# Editing a minibinder against a peptidyl-prolyl isomerase

The target is a peptidyl-prolyl cis-trans isomerase from an Armatimonadota bacterium.

Target sequence: MTLTILGSLLIAFSPQGGGQANPRVSIVVENRGTMVAELFPNEAPKTVARFVQLVKSGFYDGVRFHRVENAPRPFIIVAGDPLTKSLPITDPKVGTGGTGTRLPFEKNNVQFLNGTLGLVRDVRDKDSGDCQFFICNGDQRFLEHSYVGFGRVIQGLEVIPKVQVGDKIATIRVVN

Starting binder: MKLEDLSQEDLVDIIMSPGPNQKSIEELVEYYLSKPKKKGSKKKKEYEKEDDLYEKQEEEVKSFLKELLKKKKK

The predicted pose of the binder on its target:
Amino acid sequence: MTLTILGSLLIAFSPQGGGQANPRVSIVVENRGTMVAELFPNEAPKTVARFVQLVKSGFYDGVRFHRVENAPRPFIIVAGDPLTKSLPITDPKVGTGGTGTRLPFEKNNVQFLNGTLGLVRDVRDKDSGDCQFFICNGDQRFLEHSYVGFGRVIQGLEVIPKVQVGDKIATIRVVN
Amino acid sequence: MKLEDLSQEDLVDIIMSPGPNQKSIEELVEYYLSKPKKKGSKKKKEYEKEDDLYEKQEEEVKSFLKELLKKKKK
């Protein structure tokens, strides 16, 4: 017997009393290793729902890290621009790609620690997040309240400092 | 450069803005410095716990930006 859930309505019609496990994704970076990230739907429900939707559609497969900020000190690695599947990583358009559908800013209490996933947005428009994301390399607490934190790497943290510009995400998959 | 005149939000925006083909850090700093200051926007000087954390984060981000600016002078 299957519980039929209408796809357009919120989950509130089936109160569970809490206790559902957060979603997890594997992020396989070619020649570097695999990260597993836990996502925080209670903190960023729209951002997580969109990220999972994109993951399930294969949207991120073949996307490359187009920004790696590790100097003068460890900072962030950035990926999720679909243009990086087809354009040279040095192309001036890299960094401008998206789905065309923006997410509202979701204020929350996620701490920006080593491995935290944050949603990339345009400068000075907090409601412009789309599909690009970054992963913190080390603690970056000054990003809190300025960016939507929506997950954190819980396995494979050692991959983060190995990532270089142009590195390819082979797959992102929902895992449990 | 007068980084002391920039809010923490401005400093974060500058650090997060650059991509491989975007404006230089120096250009972004000058842009944010040239914006009108909000004279009527008095944030109450509070002695809350968050004020101490904010101050530490502000000093950290200023230091980071200063280091980024030094690298660009090469």
């Amino acid at each position: 017997m299957t519980l039929t859930i209408l796809g357009s309505l919120l989950i509130a019609f089936s109160p569970q009393g809490g206790g559902q496990a957060n979603p997890r994704v594997s992020i396989v970076v070619e020649n570097r290793g695999t990260m597993v990230a836990e996502l925080f739907p209670n903190e960023a429900p729209k951002t997580v729902a969109r990220f999972v939707q994109l993951v399930k559609s294969g949207f991120y497969d073949g996307v490359r890290f187009h920004r790696v900020e590790n100097a003068p000190r460890p900072f962030i690695i950035v990926a999720g621009d679909p243009l990086t599947k087809s354009l040279p990583i040095t192309d001036p358009k890299v960094g401008t790609g998206g789905t065309g559908t923006r997410l509202p800013f979701e204020k929350n209490n996620v701490q920006f620690l080593n491995g935290t996933l944050g949603l990339v947005r345009d400068v000075r428009d907090k409601d412009s997040g789309d599909c690009q994301f970054f992963i913190c390399n080390g603690d970056q607490r000054f990003l809190e309240h300025s960016y939507v934190g929506f997950g954190r790497v819980i396995q494979g943290l050692e991959v983060i400092p190995k990532v270089q510009v142009g590195d390819k995400i082979a797959t992102i998959r929902v895992v449990n | 450069m007068k980084l002391e005149d920039l809010s923490q939000e401005d400093l974060v925006d500058i650090i997060m803005s650059p991509g491989p083909n975007q404006k230089s850090i120096e250009e972004l700093v000058e842009y944010y410095l040239s914006k009108p200051k909000k004279k009527g926007s008095k944030k109450k000087k509070e002695y809350e716990k968050e004020d101490d954390l904010y101050e530490k984060q502000e000093e950290e981000v200023k230091s980071f930006l200063k280091e980024l600016l030094k690298k660009k002078k090469k």

All structures and binding effects here are computed predictions, not laboratory measurements.

## Design 1: glutamate 60 to tryptophan, leucine 68 to tryptophan

Would swapping the baseline, initially the starting binder, for this design improve predicted binding?

Prediction: No, a setback. Binder Glu60 lies against target Phe142, and Trp60 additionally reaches Arg73 and Phe75. However, Trp68 gives up leucine's contact with target Pro72. Binder Phe64 also loses Phe142, and binder Glu9 its salt bridge to Lys126. The added bulk may disturb the fit of helix 4.

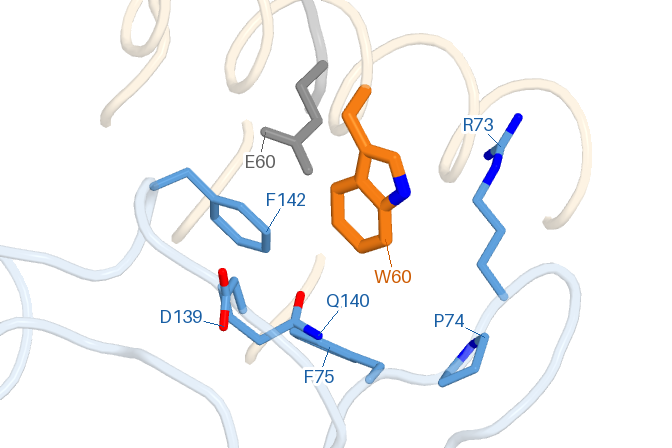
Glutamate 60 to tryptophan near target Arg73, Phe75 and Phe142, with the old side chain gray, the new one orange and target residues blue. In every panel, a dashed line is a polar contact in that particular model; the text follows the consensus of the predictions, so the two can differ.

## Design 2: methionine 16 to lysine, glutamate 67 to leucine

Is this pair predicted to enhance affinity, reduce it or leave it unchanged?

Prediction: Strongly affinity-reducing, with no reliable binding mode. In the baseline, Met16 of helix 1 nestles among target Phe75, Ile76, Phe134, Leu143 and Tyr147, where lysine's charge would probably be costly. Leu67 also cannot form Glu67's salt bridge to target Arg73. Both edits are dropped.

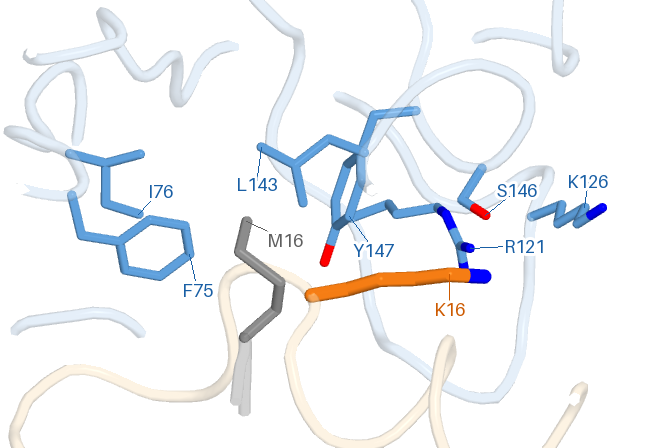
Methionine 16 to lysine near target Phe75, Ile76, Leu143 and Tyr147.

## Design 3: aspartate 51 to phenylalanine, leucine 53 to asparagine

Do these edits weaken predicted binding?

Prediction: No, they strengthen it, and this becomes the baseline. Neither original loop residue holds a lasting contact. Phe51 now rests against target Glu144 and His145, while Asn53 stays uninvolved. Binder Glu50 gains a salt bridge to Lys107 and a backbone hydrogen bond to His145. This added patch seems to outweigh lost contacts with target Arg121, Pro92 and, at binder Glu60, Phe142.

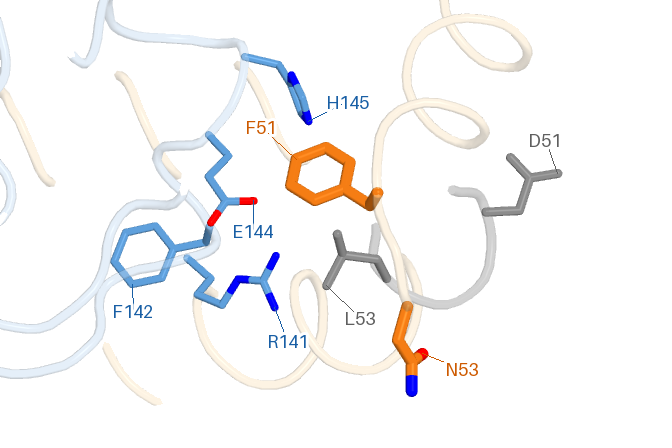
Aspartate 51 to phenylalanine and leucine 53 to asparagine near target Glu144 and His145, with the old binder laid onto the new pose.

## Design 4: methionine 16 to tyrosine, serine 17 to tryptophan, tyrosine 31 to glutamate

Would this design make a better predicted binder than the baseline?

Prediction: No, a large setback, leaving no convincing complex. Binder Met16 and Ser17 both form backbone hydrogen bonds with target Arg67, and bulky rings could crowd that close approach. Binder Tyr31, hydrogen-bonded to target Arg124, changes too, so the cause cannot be isolated.

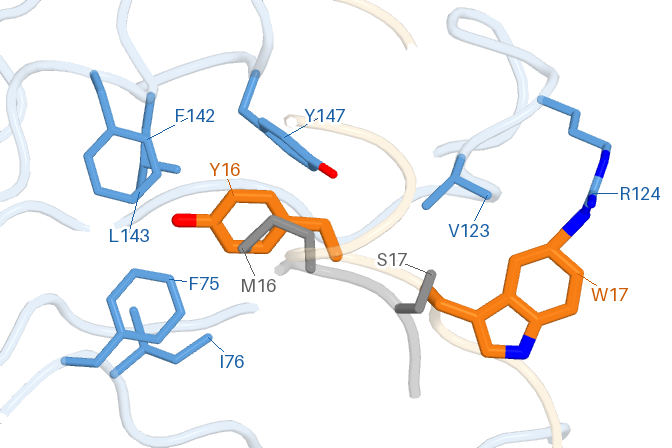
Methionine 16 to tyrosine and serine 17 to tryptophan near target Phe75, Ile76, Val123 and Tyr147.

## Design 5: valine 12 to isoleucine, glutamate 67 to asparagine, leucine 68 to glutamate

How would you categorise the predicted effect on affinity?

Prediction: Sharply affinity-reducing, and the binder's placement becomes uncertain. Binder Val12 touches target Phe142, where isoleucine may be too large. Meanwhile, Asn67 lacks the charge that pairs with target Arg73, and Glu68 puts a charge where leucine covers target Pro72. Any of these could contribute.

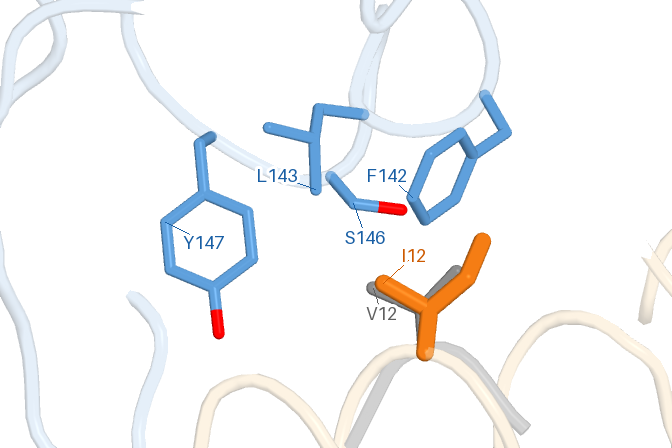
Valine 12 to isoleucine near target Phe142, Leu143 and Tyr147.

## Design 6: aspartate 13 to asparagine, aspartate 52 to glycine

Is this design expected to bind more weakly?

Prediction: Yes, more weakly, so the baseline stays. Binder Asn13 keeps contact with target Val123 and adds a hydrogen bond to its backbone. Gly52, however, loses aspartate's salt bridge to target Arg141, while binder Glu50 releases His145 and Gln57 loses its hydrogen bond to Phe142. Removing the charge and loosening the loop are plausible causes.

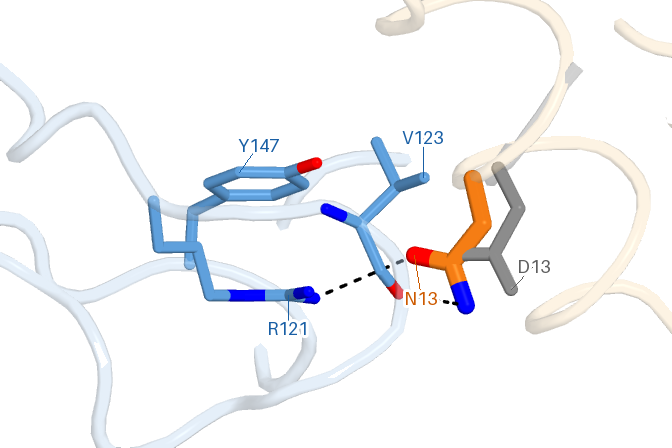
Aspartate 13 to asparagine near target Arg121, Val123 and Tyr147.

## Design 7: isoleucine 15 to glutamate, serine 17 to glutamate

Would adopting these edits improve predicted binding?

Prediction: No, a severe setback, with no trustworthy docked arrangement. Binder Ile15 sits against target Phe75, an aromatic surface poorly suited to a carboxylate. Glu17 might also disturb the backbone hydrogen bond that Ser17 makes with target Arg67.

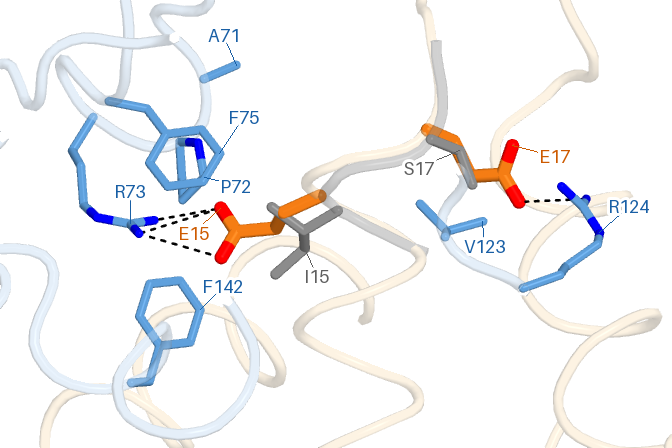
Isoleucine 15 and serine 17 to glutamate near target Arg73, Phe75 and Arg124.

## Design 8: lysine 35 to glutamate, glutamate 60 to aspartate, valine 61 to alanine

Are these edits affinity-enhancing, affinity-reducing or affinity-neutral in the model?

Prediction: Affinity-enhancing, and all are kept. Binder Glu60 only grazes target Arg73, whereas Asp60 forms a salt bridge with it, as binder Ser63 and Glu67 lose their bonds there. Ala61 retains valine's contact with target Phe142, and position 35 makes no stable contact either way. Binder Gln8 and Ile15 gain contacts with Phe142, and Tyr32 with Arg124. Shorter side chains may let the helices settle better.

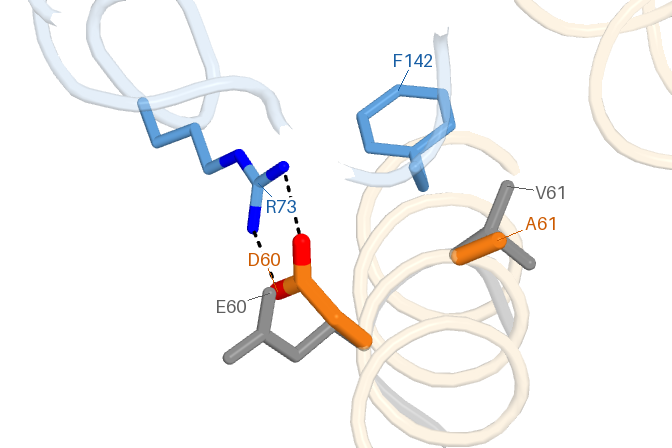
Glutamate 60 to aspartate and valine 61 to alanine near target Arg73 and Phe142.

## Design 9: glutamine 8 to methionine, tyrosine 31 to phenylalanine

Does this pair make a weaker binder in the model?

Prediction: No, a stronger one, which becomes the baseline. Binder Met8 loses glutamine's hydrogen bond to the target's Phe142 backbone and merely brushes that residue. Phe31 leans on target Arg124, which Tyr31 hardly reaches, but binder Tyr32 loses its contact there. These exchanges do not clearly explain the gain.

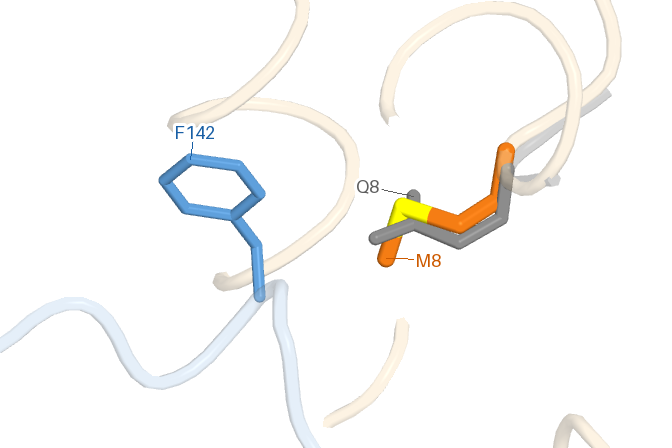
Glutamine 8 to methionine beside target Phe142.

## Design 10: aspartate 13 to asparagine, phenylalanine 31 to glutamate, lysine 72 to glutamate

Would replacing the baseline with this design improve predicted binding?

Prediction: Yes, an improvement, and all three edits carry forward. Binder Glu31 turns a packing contact with target Arg124 into a salt bridge, and binder Tyr32 returns to that arginine. Asn13 still touches target Val123, while binder position 72 stays off the interface. Charge pairing is a likely contributor. Since Glu31 and Asn13 are tolerated here, the setbacks in designs 4 and 6 probably owe more to their companion edits.

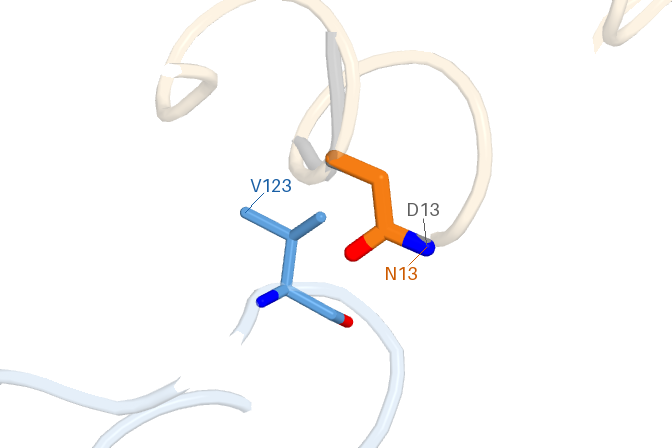
Aspartate 13 to asparagine beside target Val123.

## Design 11: isoleucine 15 to valine, phenylalanine 64 to aspartate

Which way, if either, does predicted affinity move?

Prediction: Steeply down, with no dependable bound structure. Binder Phe64 spans target Pro72, Arg73, Phe75 and Phe142. Aspartate could pair with the arginine but cannot cover the nonpolar rings. Val15 also shortens a side chain touching both phenylalanines, so together the edits probably strip this hydrophobic patch.

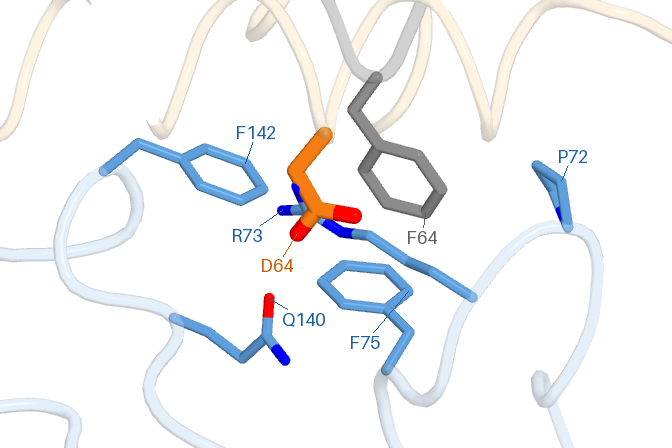
Phenylalanine 64 to aspartate near target Pro72, Arg73, Phe75 and Phe142, with the variant laid onto the earlier pose.

## Design 12: proline 20 to serine, glutamate 26 to glutamine

Do these edits loosen binding in the model?

Prediction: No, binding is about unchanged, and the baseline stays. Neither binder position, one in a loop and one in helix 2, engages the target steadily before or after, which fits the neutral result.

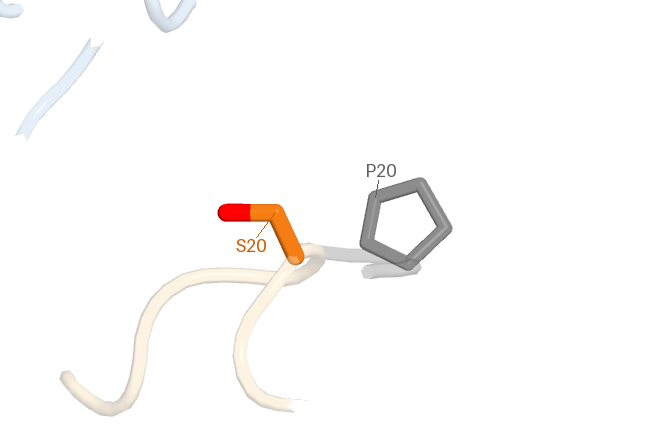
Proline 20 to serine, with no target residue close enough to draw.

## Design 13: tyrosine 47 to glutamate, glutamine 57 to threonine

Would switching to this design improve predicted binding?

Prediction: No, a setback. Binder Tyr47, in helix 3, lies against target His145 and hydrogen-bonds to Ser146, while Glu47 does neither. Thr57 still touches target Arg141 and Phe142 but loses glutamine's hydrogen bond to the Phe142 backbone. Binder Glu50 and Phe51 also shed contacts, suggesting that this whole patch loosens.

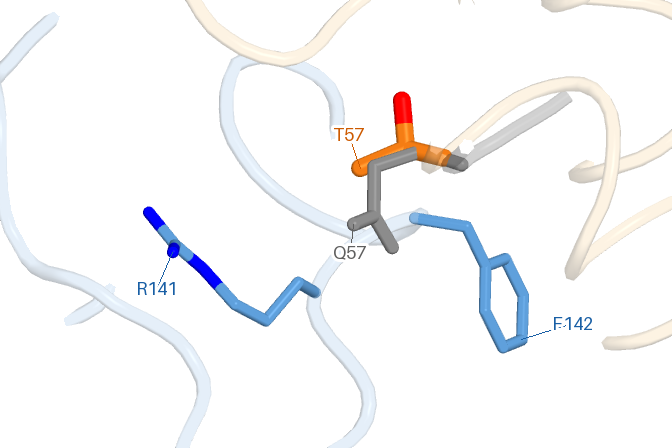
Glutamine 57 to threonine near target Arg141 and Phe142.

## Design 14: aspartate 52 to asparagine, alanine 61 to glycine, glutamate 67 to lysine

Is the predicted effect affinity-enhancing, affinity-reducing or affinity-neutral?

Prediction: Heavily affinity-reducing, and no clear binding mode emerges. Binder Asn52 lacks the charge for the salt bridge to target Arg141. Gly61 removes the methyl group touching target Phe142 and may destabilise helix 4. Lys67, replacing a glutamate against target Pro72, could repel nearby Arg73. Their individual effects cannot be separated.

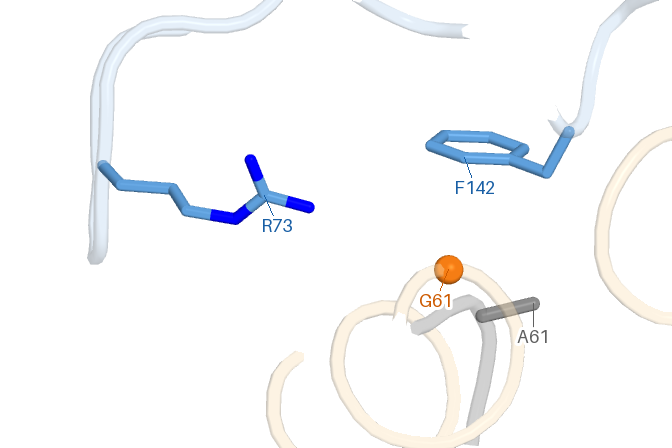
Alanine 61 to glycine near target Arg73 and Phe142.

## Design 15: glutamine 57 to threonine, lysine 70 to glutamate

Is this a weaker predicted binder?

Prediction: No, binding is much the same, so the baseline remains. Binder Thr57 again keeps its packing but loses the hydrogen bond to target Phe142, and position 70 has no persistent contact. Binder Glu67 regains its salt bridge to Arg73, while Tyr47 loses its bond to Ser146 and Phe51 its contact with Phe142. This near tie points to Tyr47's replacement as the likelier problem in design 13.

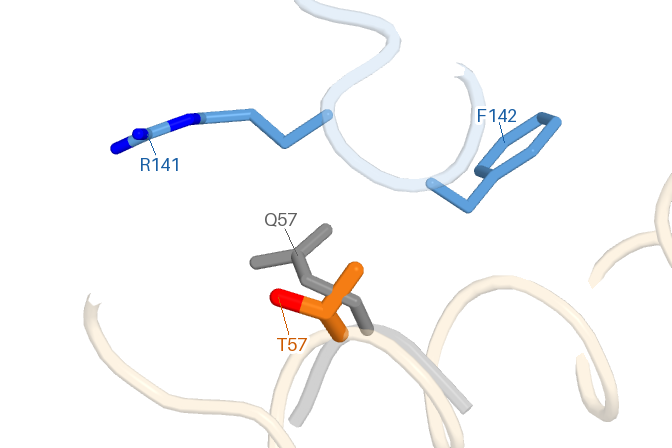
Glutamine 57 to threonine beside target Arg141 and Phe142.

## The binder in complex

Design 10, which includes the edits from designs 3, 8 and 9, is the best overall. It is predicted to bind far better than the starting binder, through a confidently modelled interface.

Final sequence: MKLEDLSMEDLVNIIMSPGPNQKSIEELVEEYLSEPKKKGSKKKKEYEKEFDNYEKQEEDAKSFLKELLKKEKK

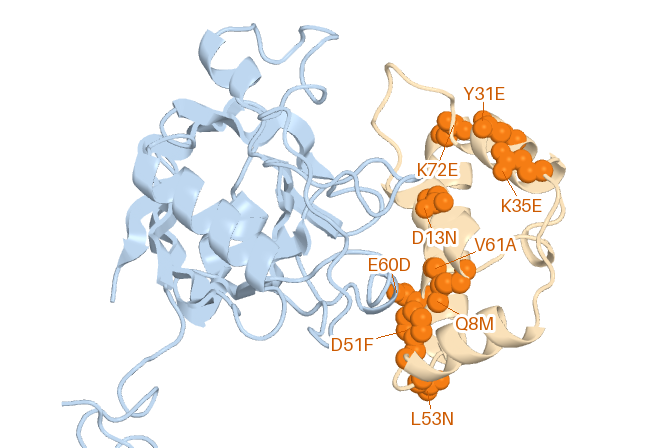
The whole final complex, with the target pale blue, the binder pale orange and side chains that differ from the start as orange spheres.

## What this target wants

The predictions favor a nonpolar core around target Phe75 and Phe142, supplied by binder Val12, Ile15, Met16, Ala61 and Phe64, with Leu68 covering Pro72. Flexible Met16 suits the hydrophobic pocket, and it joins Ser17 in backbone hydrogen bonding to target Arg67.

Around that core, they favor acidic binder residues facing the target's basic ones: Glu31 and Glu35 at Arg124, Glu50 at Lys107, Asp52 at Arg141 and Asp60 at Arg73. Aromatic binder residues Tyr47 and Phe51 extend the interface around target His145.

Because every design combines edits, the cautions are inferences. The predictions argue against charges at binder positions 15, 16, 64 and 68, bulky rings at 16, 17, 60 and 68, and removing Tyr47 or the acids at 52 and 67.